# Designing a minibinder for a Photobacterium flavodoxin-like protein

The target was a flavodoxin-like domain-containing protein from Photobacterium.

Target sequence: MKRILIVVGSVYGSTIQMANYISRKLDKYGYEAEVTESSSLENVKKSNLLLIMTATTGQGDIPQNITPFVDEIKESQEDLNDINYAIISFGDSGYGPTFCNSGRTIQSILENRNGNCVIPPFEIDTVEYLDPEEPINIWCENYIDKL

Starting binder sequence: QEELTPEERELLQHFMRRVYPRIRRYLERRGLSPEDIAAIMRELRRRKRRYILAARNGGGDQTDYLRDLYPALFDFEEQ

A model of the two together, with the target as the first chain:
């Protein structure tokens, strides 16, 4: 059974709610999914896939709850060529240049350490959807069999 | 509490242009009156403005979904 570690960056909890939603869909598909707001490189290495689900602050920054995890990766000297990952980012297109910047920053950090992005990063524009479950369903339709 | 900057006004207008038609249709399908819909839209605008102002100090985020911005919209199951 493939184990998926979902690390969630959230400010007000909506991204956590969506992580729990996608976790249920992944479990039903046959994955073993775990949702956390706090993790370590050690835990990532115990999983088959790291799924980053992150909000972006109004200024484009990474949510504070996952900053220690991201800082550990950024400050690590380890080569992450054994780490497979995917990213789902939430943002508001009205912010222009800072749209989904949290996910873009995390991707850059993982790439600099040779992590393997297994599917294209998925950027969700929150102004396009009334219910955030809709874009998650689209992501699953396109990618759940490619994780 | 002060005036929104031009960029912040555009954020608010962007929200009203892109989100408003969807909210209106959703509320109409739920059977709400035009008066109730107008009241909800005024409250949504007020809350979005507060979130934009909070972002100046690192308090807001880009994922101001309607569920977070106005949770009462998703409690209409009893109406």
């Amino acid at each position: 059974m493939k184990r998926i570690l979902i690390v969630v960056g959230s400010v007000y909890g909506s991204t956590i709610q969506m992580a729990n939603y996608i976790s249920r869909k992944l479990d039903k598909y046959g994955y073993e999914a775990e949702v956390t707001e706090s993790s370590s490189l050690e835990n990532v290495k115990k999983s088959n896939l790291l799924l980053i689900m992150t909000a972006t602050t109004g200024q484009g920054d990474i949510p504070q709850n996952i900053t220690p995890f991201v800082d550990e990766i950024k400050e690590s000297q380890e080569d992450l060529n054994d780490i497979n990952y995917a990213i789902i980012s939430f943002g508001d297109s009205g912010y222009g240049p800072t749209f989904c910047n949290s996910g873009r920053t995390i991707q850059s950090i993982l790439e600099n350490r040779n992590g393997n992005c297994v599917i294209p990063p998925f950027e969700i524009d929150t102004v396009e959807y009334l219910d955030p479950e809709e874009p998650i369903n689209i992501w699953c339709e396109n990618y759940i069999d490619k994780l | 509490q002060e005036e929104l900057t031009p960029e912040e006004r555009e954020l608010l207008q962007h929200f009203m242009r892109r989100v408003y038609p969807r909210i209106r249709r959703y509320l109409e399908r739920r059977g709400l009156s035009p008066e109730d819909i107008a009241a909800i839209m005024r409250e949504l605008r007020r809350r979005k403005r507060r979130y934009i102002l909070a972002a100046r100090n690192g308090g807001g985020d880009q994922t101001d979904y309607l569920r977070d911005l106005y949770p009462a919209l998703f409690d209409f199951e009893e109406q």

All structures and all effects of sequence changes described here were predicted by computer, not measured.

## 1. K48→N and Y51→M

In the binder's second helix, K48 grazed target D92 and Y51 lay against target Y12. The mutant ranked about level with the start, which remained the running best. Neither new residue held a steady contact, but the binder docked differently, so the tie said little about either position.

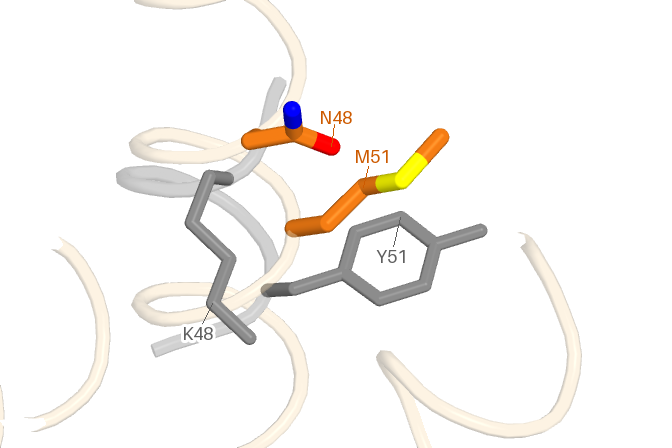
Y51→M and K48→N (old side chains gray, new orange), with the old binder laid onto the new pose and no target residue near enough to appear in blue. Throughout, dashed lines are the polar contacts of just the one model drawn; the text follows the consensus of the predictions, so the two can differ.

## 2. G60→A and D64→W

Binder loop residue G60 made a backbone hydrogen bond with target G58, while D64, in the third helix, had no steady partner. This mutant was expected to be a much stronger binder and became the running best. W64 packed against target D92, T126 and V127, hydrogen-bonding to the first two; A60 only brushed Y12 and G58. Burying the indole or stiffening the loop might each have helped.

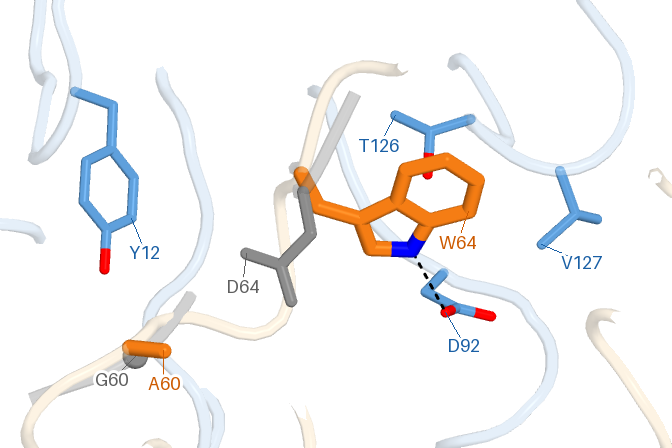
D64→W and G60→A with target Y12, D92, T126 and V127.

## 3. L11→F and R22→H

On the first helix, L11 rested on target G94 and Y95, and R22 lay along target E128, bonding to its backbone. The pair ranked far worse and was dropped. F11 kept leucine's partners and H22 still reached E128, but binder H14 lost its hold on target S93 and G94. The larger phenylalanine may have displaced this neighbour one turn away.

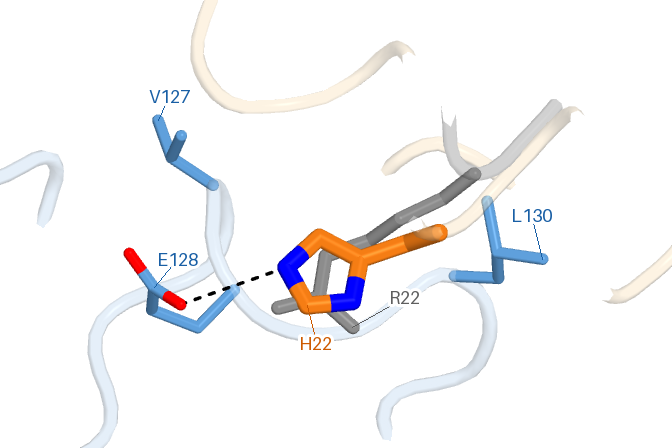
R22→H with target V127, E128 and L130.

## 4. Q62→Y and W64→H

Binder Q62 nestled among target T56, T57, G91 and Y95, hydrogen-bonding to the backbone of D92, T98 and C100; W64 covered D92, T126 and V127. Predicted binding weakened sharply. Y62 traded those backbone bonds for others to target G58 and G60, and H64 scarcely reached T126. Losing either the amide's network or the indole's packing could have been responsible.

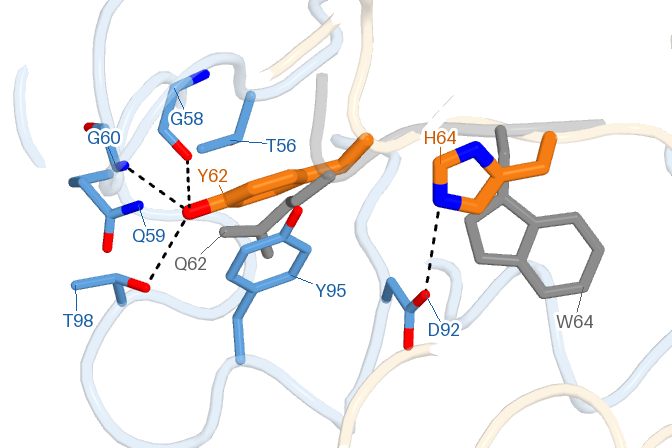
Q62→Y and W64→H with target T56, G58, D92, Y95 and T98.

## 5. L11→F and R67→K

L11 contacted target G94 and Y95, and R67, in the third helix, formed a salt bridge with target D131. The mutant ranked far below the running best. No reliable pose emerged, leaving the cause uncertain. Lysine preserved the charge, and a second setback with F11 cast suspicion on bulk there, though that substitution was never tried alone.

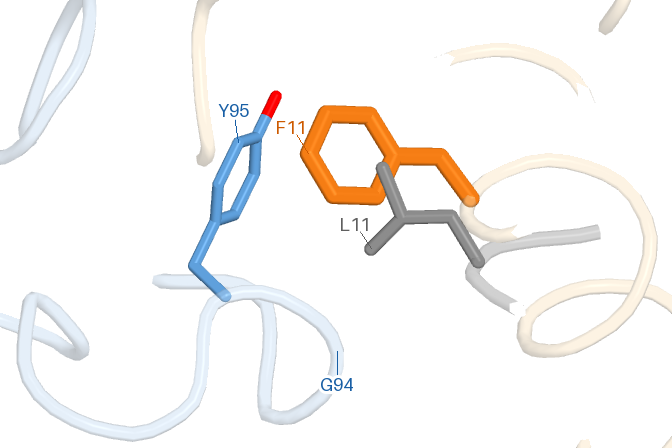
L11→F with target G94 and Y95.

## 6. Y26→F, Q62→Y and D68→N

First-helix Y26 touched target L130, Q62 bonded into the loops around target D92, and third-helix D68 hydrogen-bonded to target S14. A much weaker binder was predicted. Its placement was too uncertain to read contacts from; with two substitutions fairly conservative, replacing the glutamine was the likeliest cause.

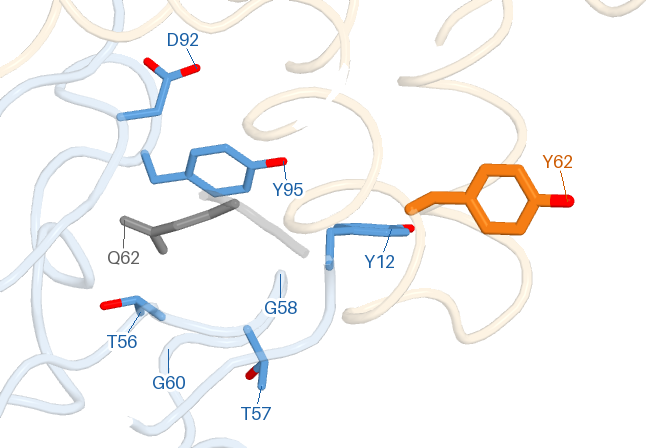
Q62→Y laid onto the earlier design's pose, with target T56, T57, D92 and Y95.

## 7. R18→Q and D68→R

R18, on the first helix, packed on target V127 and paired with E128, while D68 bonded to target S14. The ranking fell steeply, and the complex could not be modelled with confidence. Removing a salt bridge and reversing a charge beside the serine were both plausible costs.

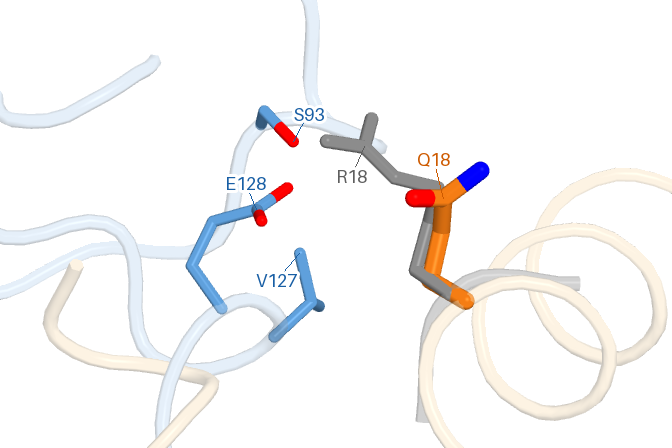
R18→Q laid onto the earlier design's pose, with target S93, V127 and E128.

## 8. D61→Y, Q62→W and T63→S

These consecutive binder residues ran into the third helix: D61 lay on target V11, Y12 and T57, Q62 between T56 and Y95, and T63 on A55 and F90. The mutant was expected to bind far more weakly. It found no dependable pose, perhaps because two large rings could not fit a stretch held so close to the target's backbone.

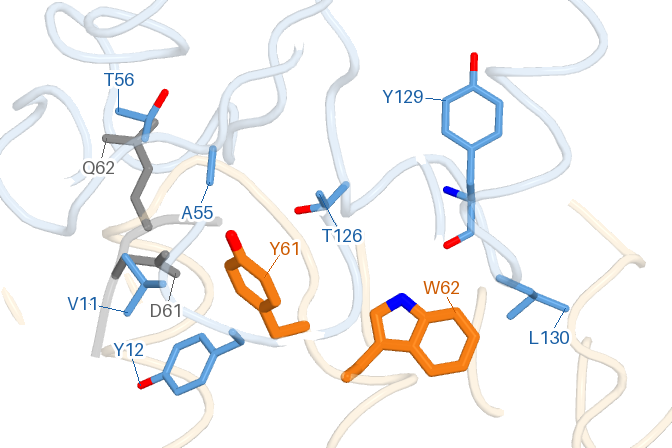
Q62→W and D61→Y laid onto the earlier design's pose, with target V11, Y12, A55 and T56.

## 9. Y26→V and Q62→S

Both substitutions shortened a contacting side chain, Y26 on target L130 and Q62 in its pocket beside target Y95. This mutant ranked much worse, with no trustworthy docking. Serine, although polar, was probably too short to reach glutamine's hydrogen-bond partners.

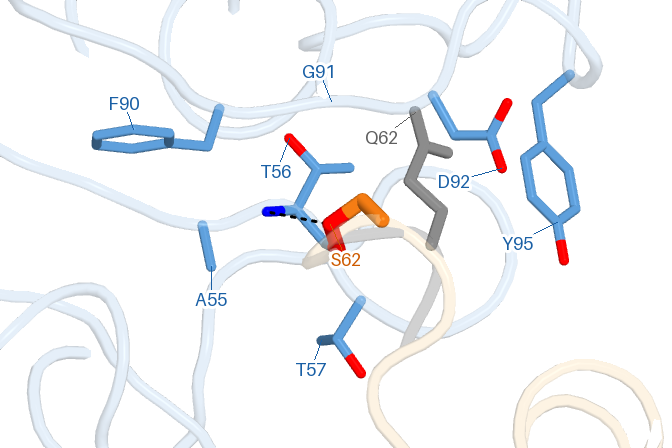
Q62→S with target T56, G91, D92 and Y95.

## 10. R22→A, A60→L and R67→L

R22 and R67 engaged target E128 and D131 respectively, while A60 sat lightly against target Y12 and G58. Expected binding dropped a long way. No convincing pose was available to explain it, but removing two arginines facing acidic residues could well have cost electrostatic attraction.

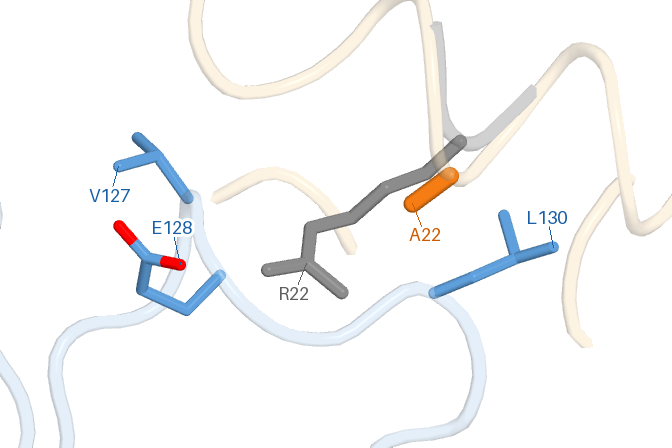
R22→A with target V127, E128 and L130.

## 11. Q62→A and Y65→M

Q62 supplied its cluster of hydrogen bonds, and third-helix Y65 covered target S14, T15, F90 and P132, bonding to T15. The result ranked far worse than the running best. The pose was again unresolved; neither replacement could reproduce the old side-chain hydrogen bonds, and alanine would presumably have left the pocket empty.

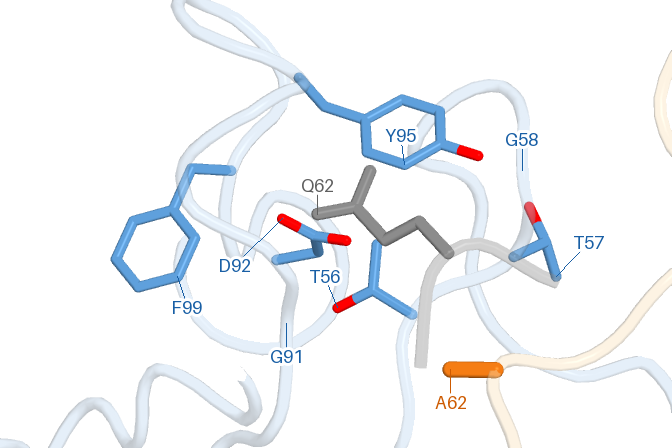
Q62→A laid onto the earlier design's pose, with target T56, G91, D92 and Y95.

## 12. Y26→K and D61→E

Y26 leaned on target L130, and binder D61 on target V11, Y12 and T57. This mutant was expected to be a much weaker binder. Yet K26 bonded to the backbone of target E128, and E61 to V11, Y12 and S14. Binder W64 lost its bond to target D92, but the contacts did not clearly account for so large a drop.

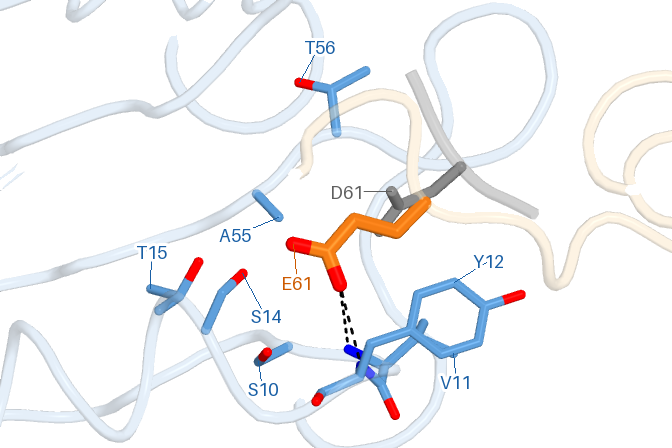
D61→E with target V11, Y12, S14 and A55.

## 13. L11→V and W64→D

L11, on target G94 and Y95, was shortened, and W64, on target D92, T126 and V127, reverted to aspartate. The mutant ranked far better and became the running best. V11 kept Y95, while D64 faced a different patch, hydrogen-bonding to the side chain and backbone of target S14. That site lies at the start of a helix, where a carboxylate is often well accommodated. Either substitution could have driven the gain, but the tryptophan was evidently dispensable.

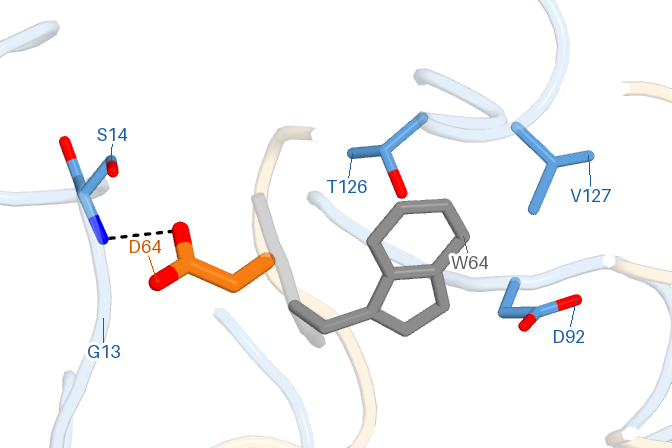
W64→D with target G13, S14, D92, T126 and V127.

## 14. G58→A and L66→D

Binder loop residue G58 skimmed target V11 and T57, and third-helix L66 just reached target L130. Binding was predicted to be far weaker. A58 made only glancing contacts and D66 none that lasted. Such small changes explained little, though the loop may have needed glycine's flexibility, or the carboxylate may have been unwelcome near L130 and the acidic D131.

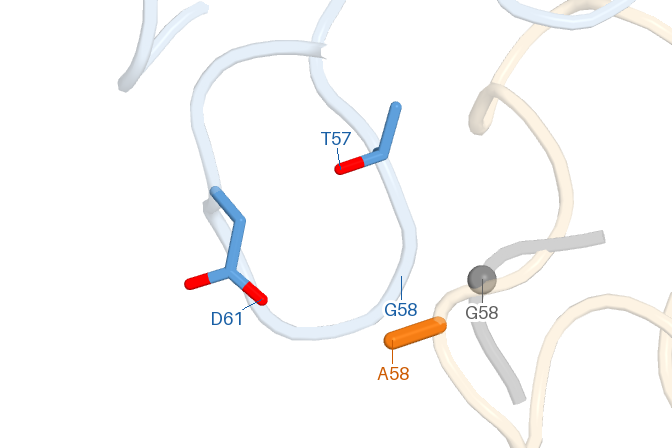
Binder G58→A with target T57, G58 and D61.

## 15. G59→I, A60→L and D61→T

In the binder's loop, G59 brushed target V11 and Y12, A60 packed on Y12, and D61 touched S10 and A55 while bonding to the backbone of V11 and Y12. The mutant ranked far lower. I59 and L60 found no new partners, T61 lost the hydrogen bonds, and binder D64 let go of target S14. The branched side chains may have distorted the loop.

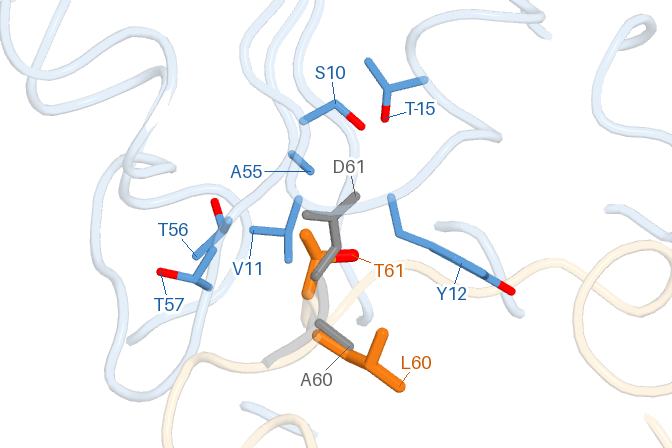
D61→T and A60→L with target S10, V11, Y12 and A55.

## 16. Y51→S and Q62→Y

Y51 packed and hydrogen-bonded against target Y12; Q62 contacted target T56, Y95 and T98. Once more, a much weaker binder was expected. S51 made no steady contact, Y62 bonded toward target G58 and G60, and binder D64 lost a bond to S14. Every mutant replacing Q62 had fared badly, suggesting a specific need for glutamine, although each carried other substitutions.

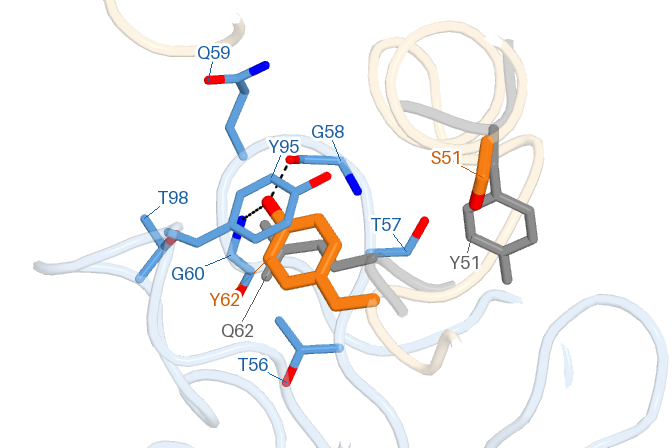
Q62→Y and Y51→S with target T56, G58, G60, Y95 and T98.

## 17. Y20→V, T63→L and Y70→W

Binder Y20 and Y70 had no steady target contacts, whereas T63 packed on target G91 and T126 and hydrogen-bonded to the latter. This mutant ranked better and was kept. L63 spread across target S14, T15, F90, T126 and P132, while V20 and W70 stayed clear of the interface. Filling that partly hydrophobic hollow was the likeliest benefit, though indirect effects of the other two could not be excluded.

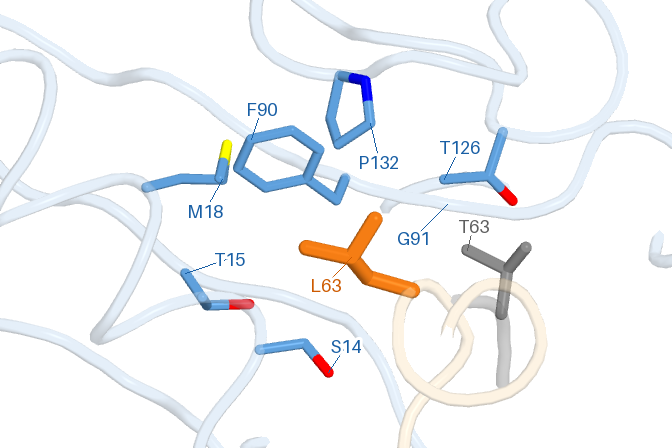
T63→L with target S14, T15, F90, T126 and P132.

## The final design and what the target wants

Mutant 17 was the overall best, carrying L11→V, Y20→V, G60→A, T63→L and Y70→W. It ranked far better than the start, with a confidently predicted interface.

Final binder sequence: QEELTPEEREVLQHFMRRVVPRIRRYLERRGLSPEDIAAIMRELRRRKRRYILAARNGGADQLDYLRDLWPALFDFEEQ

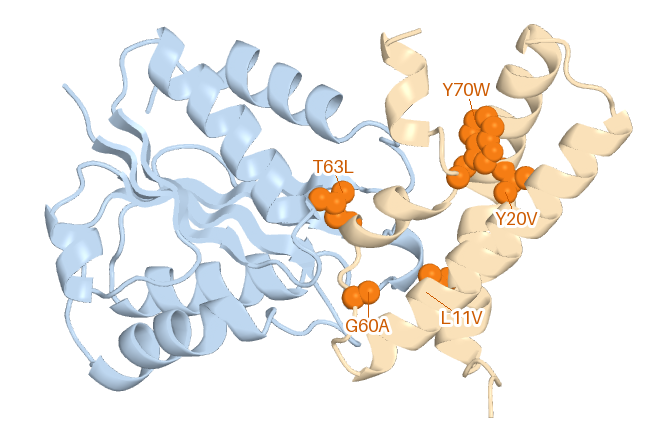
The final complex, with the target pale blue, the binder pale orange and side chains differing from the start as orange spheres.

The predictions favored an interface centered on binder positions 61–64: aspartate at 61 against target V11, glutamine at 62 bonding to backbone in the pocket lined by T56, G91, D92 and Y95, leucine at 63 over F90 and P132, and aspartate at 64 bonding to Y12 and S14. Just upstream, they favored small residues at 58–60.

Around that core, the preferred design placed valine at binder position 11 on target G94 and Y95, H14 against S93, and V19 and L66 on the hydrophobic V127–L130 patch. It retained Y65 on target T126, along with R18, R22 and R67 facing V127, E128 and S14 respectively.

The predictions disfavored replacing Q62, enlarging position 11, crowding the loop, putting an acid at 66 and removing those arginines. Because substitutions always came in groups, these preferences remained inferences.